# Design review: a nanobody against saccharopine dehydrogenase NADP-binding domain-containing protein

The target is a saccharopine dehydrogenase NADP-binding domain-containing protein from Enterobacterales, possibly just one domain of it.

Target sequence: MKTILIYGAAGYTGRMITAQATIAGLNIIVAGRKEQPLAALAKSLDVGMRVFSLEDKGEVIRQLKGVSVVLNCAGPFAGTAESLMSACIAQGIHYLDITAEINVYRLAESLGIWLRGLAAC

Starting nanobody, numbered sequentially: QVQLQESGGGLVQSGGSLRLSCAASRNISSLSRVGWYRQAPGNQRELVASISSDDYTLYVDSVKGRFTISRDIAENTVYLQMNSLNPEDTAVYYCKGSIRRGDTRTDYWGKGTQVTVSS

All structures and binding changes here are computed predictions, not measurements.

1. With valine in place of the binder's Tyr56 (CDR2) and lysine in place of Arg105 (CDR3), predicted binding goes down against the starting design, which remains the incumbent. Tyr56 rests against the target's helical Ser44 and Leu45, while Arg105 only grazes target Asp46. Valine may cover less of the helix, but the variant has no reliable pose to confirm this.

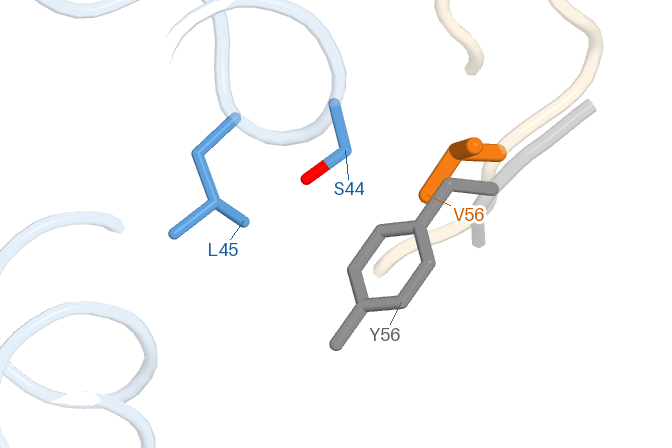
Valine in place of Tyr56 beside target Ser44 and Leu45, with the old side chain gray, the new one orange and target residues blue. Only one of the repeated predictions is pictured each time, with dashes for its possible hydrogen bonds; the text follows the consensus of the predictions, so the two can differ.

2. Glutamate in place of both Asp54 (CDR2) and Arg105 brings a large predicted loss in complex formation. Asp54 hydrogen-bonds to target Ser44, and a longer acid may overshoot it, while an acid at 105 could repel target Asp46. The model cannot place this variant confidently.

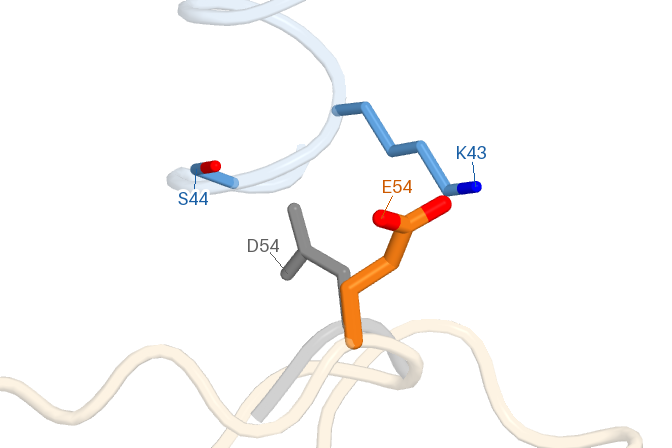
Glutamate in place of Asp54, overlaid on the incumbent's pose near target Lys43 and Ser44.

3. In this model, alanine in place of Ser32 and tyrosine in place of Arg33, both in CDR1, appear to leave binding far weaker. Ser32 hydrogen-bonds to target Asp46, and Arg33 lies against that acid while bonding to the target's Ser44 backbone. No dependable pose emerges, so the missing hydroxyl and the rigid ring are both suspects.

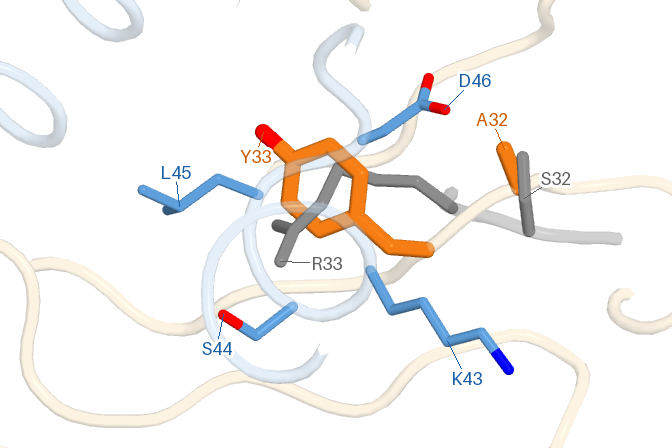
Alanine in place of Ser32 and tyrosine in place of Arg33, near target Ser44 and Asp46.

4. With aspartate in place of Ser53 (CDR2) and asparagine in place of Arg100 (CDR3), predicted binding falls sharply. Ser53 only brushes target Lys43, but Arg100 grips a target loop, pairing with Asp46's charge, bonding to its backbone and leaning on Val47. Short, neutral asparagine probably cannot do all this, though the variant's contacts are unresolved.

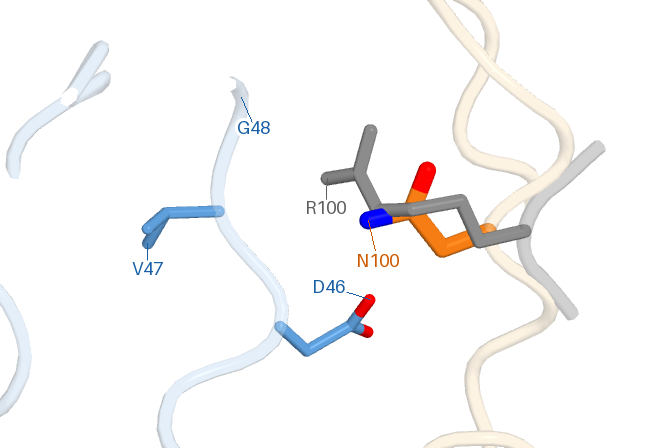
Asparagine in place of Arg100, overlaid on the incumbent's pose near target Asp46 and Val47.

5. For glutamine in place of both Asp54 and Tyr56, the computed consequence is a large loss of binding. The mutations alter the hydrogen bond partner of target Ser44 and remove the ring covering Ser44 and Leu45. Flexible amides may fit this helix poorly, but their placement is uncertain.

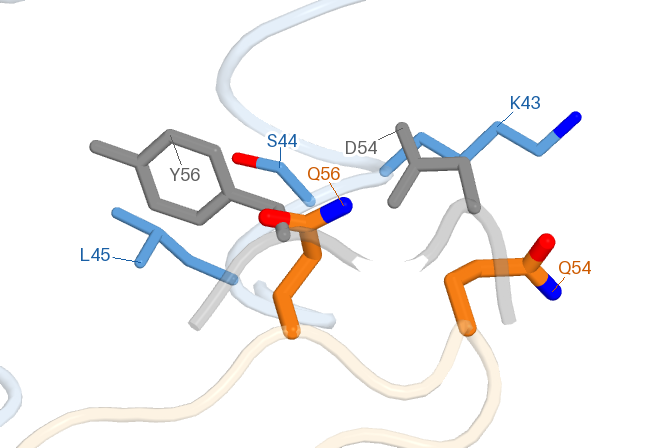
Glutamine in place of Asp54 and Tyr56, near target Lys43, Ser44 and Leu45.

6. Aspartate in place of Ser53 and valine in place of Leu58 (CDR2) appear to leave the modelled binder far worse at binding. Leu58 makes hydrophobic contact with target Leu45, which shorter valine may not reach. The pose is unsettled, and the new acid could equally be responsible.

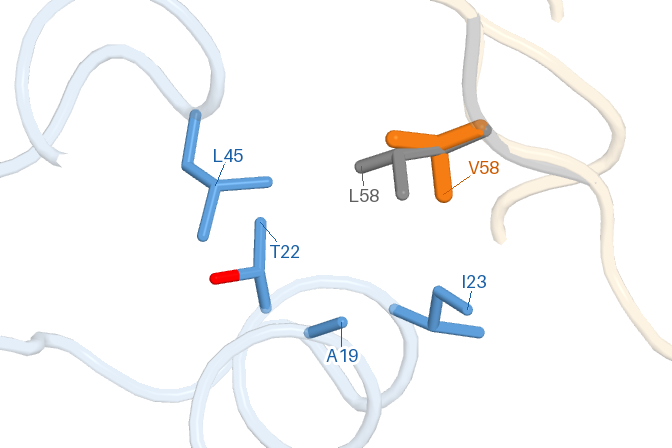
Valine in place of Leu58, overlaid on the incumbent's pose near target Thr22, Ile23 and Leu45.

7. With glutamate in place of Asp103 and lysine in place of Arg105, both in CDR3, predicted binding rises sharply, and this variant becomes the incumbent. Asp103 has no stable partner, whereas Glu103 forms a salt bridge with Arg50 on a target strand. Lys105 turns a glancing contact with target Asp46 into a salt bridge. Elsewhere, binder Ser52 gains a hydrogen bond to the target's Ser44 backbone, and binder Arg100 settles against Asp46. Both charges are conserved, which suggests that geometry matters, but neither mutation is tested alone.

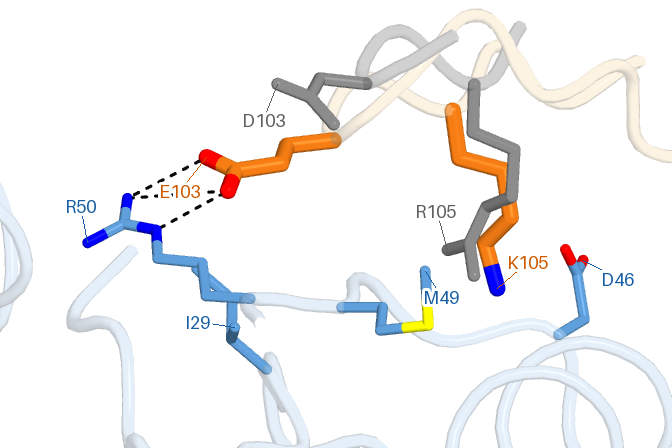
Glutamate in place of Asp103 and lysine in place of Arg105, near target Asp46 and Arg50.

8. Arginine in place of Ser52 (CDR2) and aspartate in place of Ser53 bring a large predicted loss in complex formation. Ser52 sits close enough to target Ser44 to bond with its backbone, probably leaving little room for arginine. The model finds no convincing pose, as with the other variants carrying Asp53.

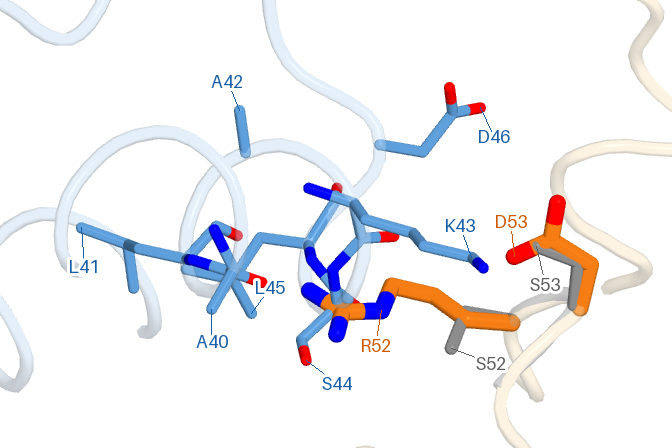
Arginine in place of Ser52 and aspartate in place of Ser53, overlaid on the incumbent's pose near target Lys43 and Ser44.

9. In this model, glycine in place of Ser53 and tyrosine in place of Asp54 appear to weaken binding greatly. The incumbent's Asp54 nestles against target Lys43 and Ser44, hydrogen-bonding to the latter. A ring may crowd that spot and glycine may loosen CDR2, although the new arrangement is unclear.

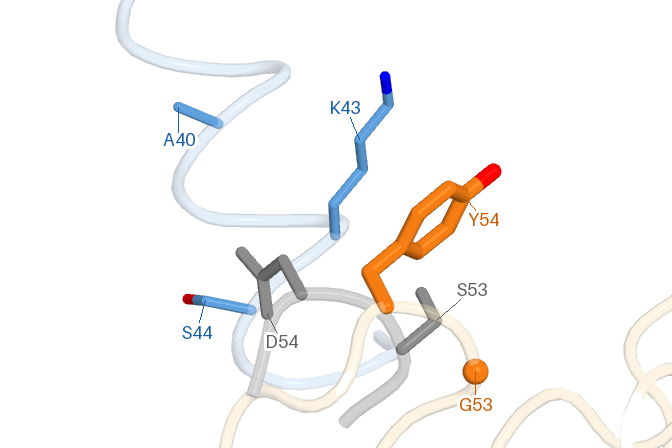
Glycine in place of Ser53 and tyrosine in place of Asp54, near target Lys43 and Ser44.

10. With serine in place of Asp54 and arginine in place of Lys105, predicted binding drops steeply. Neither new residue holds a lasting contact, so position 54 releases target Lys43 and Ser44, and position 105 loses its bridge to target Asp46. Binder Ser52 also loses its backbone bond, and binder Leu58 leaves target Ile23. Positive charge alone seems insufficient at 105, though the mutations' effects cannot be separated.

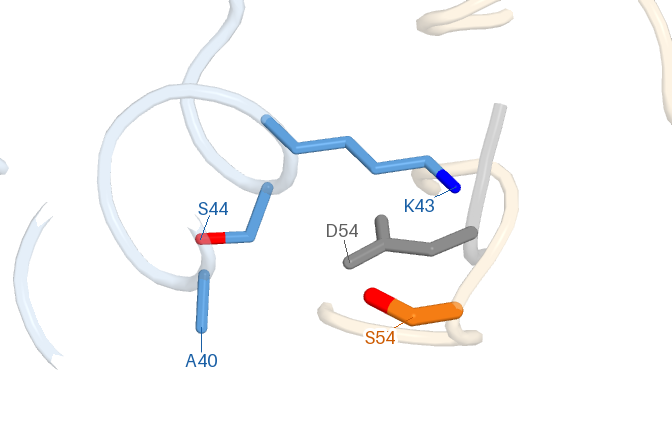
Serine in place of Asp54, near target Ala40, Lys43 and Ser44.

11. For asparagine in place of Ser32 and lysine in place of Arg100, the computed consequence is a large loss of binding. Both original residues hydrogen-bond to target Asp46. Lysine keeps the charge but lacks the flat guanidinium group, which may be needed to engage side chain and backbone together. There is no trustworthy pose to check.

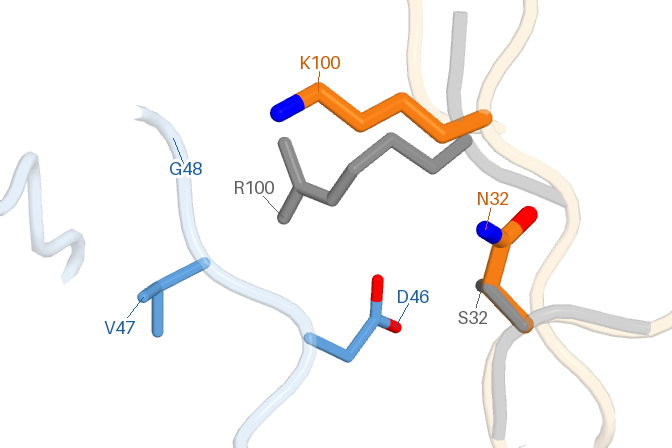
Asparagine in place of Ser32 and lysine in place of Arg100, overlaid on the incumbent's pose near target Asp46 and Val47.

12. Serine in place of Tyr56 and aspartate in place of Glu103 appear to leave the modelled binder worse at binding. Ser56 still touches target Ser44 but not Leu45. Asp103 keeps the bridge to target Arg50, so that pairing does not strictly require glutamate. Binder Arg33 and Asp54 lose their hydrogen bonds to target Ser44, and Arg100 its packing against target Asp46, suggesting a broader loosening.

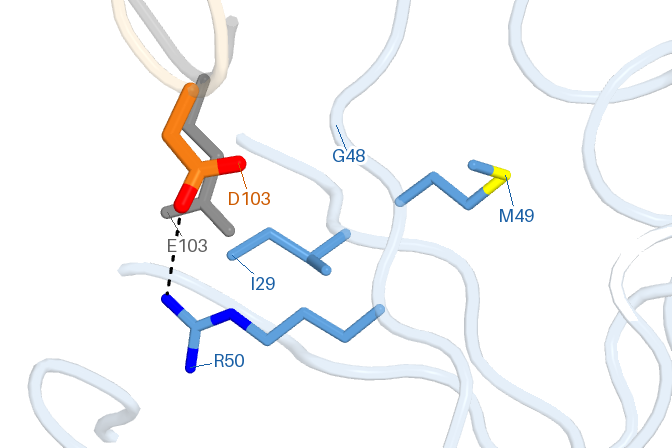
Aspartate in place of Glu103, near target Met49 and Arg50.

13. With tyrosine in place of Arg33 and arginine in place of Tyr56, predicted binding goes far down. The mutations replace a hydrogen bond donor to the target's Ser44 backbone and the ring beside target Leu45. Rigid bulk at 33 or charge at 56 may be unwelcome, but the model settles on no clear arrangement.

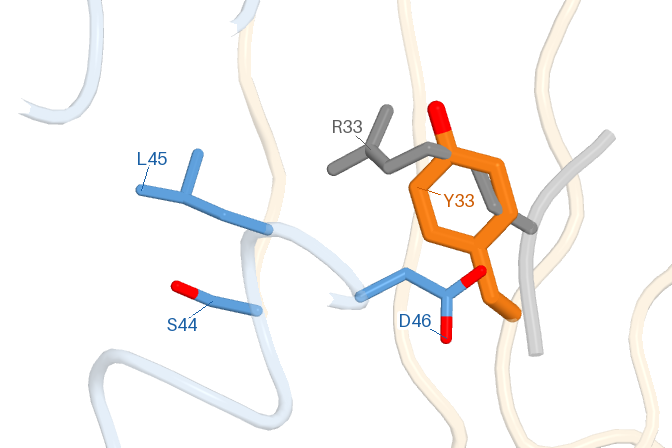
Tyrosine in place of Arg33, near target Ser44, Leu45 and Asp46.

14. Tryptophan in place of Arg100 and leucine in place of Glu103 bring a large predicted loss in complex formation. Neither hydrophobic side chain can reproduce the salt bridges to target Asp46 and Arg50. That is a plausible cause, although the variant cannot be positioned reliably.

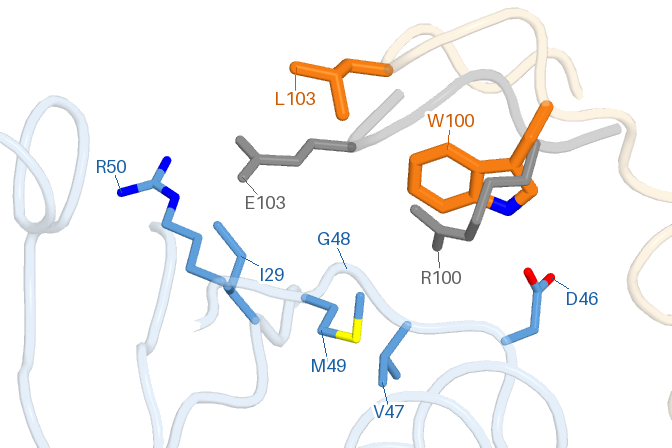
Tryptophan in place of Arg100 and leucine in place of Glu103, overlaid on the incumbent's pose near target Asp46 and Arg50.

15. In this model, histidine in place of Leu58 and lysine in place of Arg100 appear to leave binding much weaker. The incumbent's Leu58 fits against target Thr22, Ile23 and Leu45, a largely nonpolar patch that may suit histidine poorly. As in variant 11, Lys100 accompanies an uncertain pose, so histidine cannot be singled out.

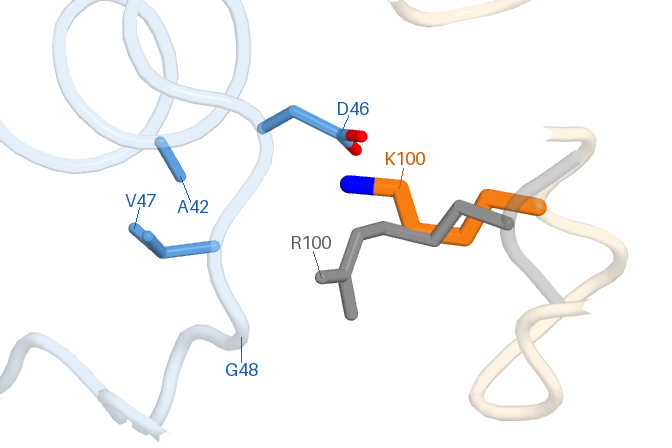
Lysine in place of Arg100, overlaid on the incumbent's pose near target Asp46 and Val47.

16. With glutamate in place of Asp54 and arginine in place of Tyr56, predicted binding falls heavily. Both put long, charged side chains where the incumbent fits closely around target Ser44. Crowding is possible but unconfirmed, since the complex is poorly defined.

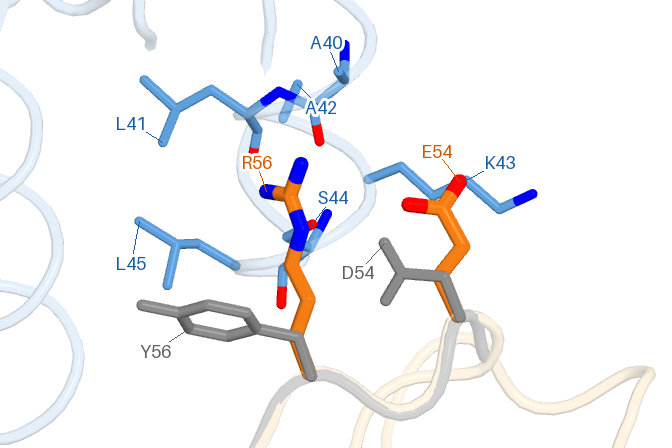
Glutamate in place of Asp54 and arginine in place of Tyr56, overlaid on the incumbent's pose near target Lys43, Ser44 and Leu45.

17. For arginine in place of Ser32 and leucine in place of Glu103, the computed consequence is a large loss of binding. Arg32 trades serine's hydrogen bond for packing and a salt bridge with target Asp46, and framework Val60 gains contact with target Ile23. However, Leu103 lets go of target Arg50, binder Ser52 loses its backbone bond, and Asp54 stops pressing on target Lys43 and Ser44. The new bridge apparently cannot offset these losses.

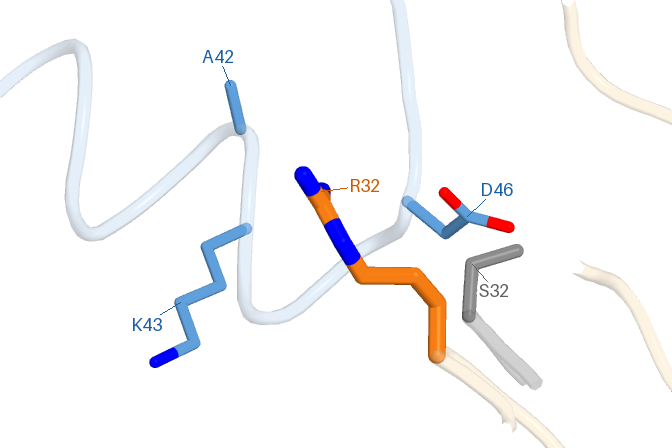
Arginine in place of Ser32, near target Lys43 and Asp46.

18. Serine in place of Arg33 and isoleucine in place of Tyr56 appear to leave the modelled binder better at binding, making this variant the incumbent. Ser33 stays against target Asp46 and hydrogen-bonds to it instead of the Ser44 backbone. Ile56 touches target Ser44 but not Leu45. Binder Glu103 gains packing against target Arg50, while Arg100 loses its packing against target Asp46. The redirected hydrogen bond may help, but the gain belongs to the pair of mutations.

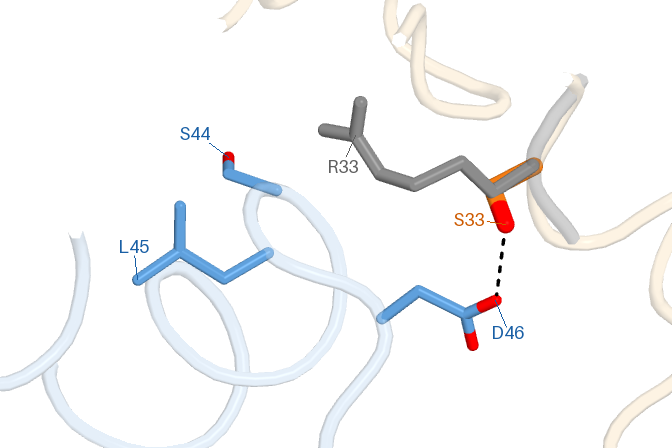
Serine in place of Arg33, near target Ser44, Leu45 and Asp46.

Variant 18 is the best design overall, carrying Ser33, Ile56, Glu103 and Lys105. It is predicted to bind far better than the starting design, with moderate confidence in its modelled interface.

Final sequence: QVQLQESGGGLVQSGGSLRLSCAASRNISSLSSVGWYRQAPGNQRELVASISSDDITLYVDSVKGRFTISRDIAENTVYLQMNSLNPEDTAVYYCKGSIRRGETKTDYWGKGTQVTVSS

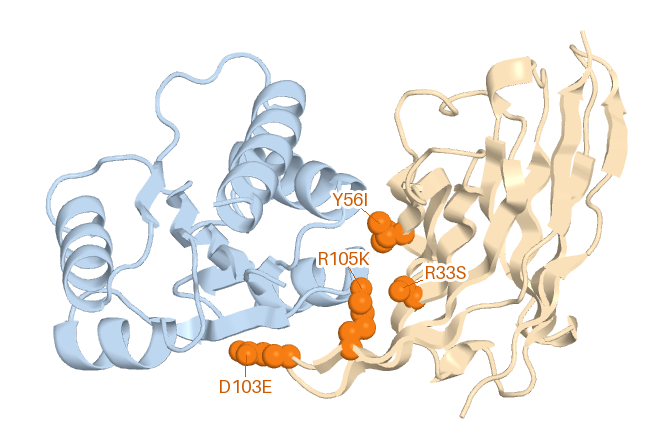
The final complex, with the target pale blue, the binder pale orange and side chains that differ from the start as orange spheres.

The predictions favor a binder that surrounds target Asp46 with hydrogen bond donors, namely serines at 32 and 33 and arginine at 100, and that meets target Arg50 with an acid at 103. Glutamate there is favored together with lysine at 105, although the lysine's salt bridge is not among the final design's contacts.

Along the target's helices, they favor small, polar Ser52 and Asp54 beside target Ser44, with isoleucine at 56 when paired with Ser33. Nonpolar Leu58 covers target Thr22, Ile23 and Leu45, joined at Ile23 by framework Leu47 and Val60.

They disfavor replacing Arg100 or Leu58, enlarging 32, 52 or 54, and introducing tyrosine at 33, aspartate at 53, strongly polar side chains at 56 or leucine at 103. Every variant combines mutations, so these single-position preferences remain inferences.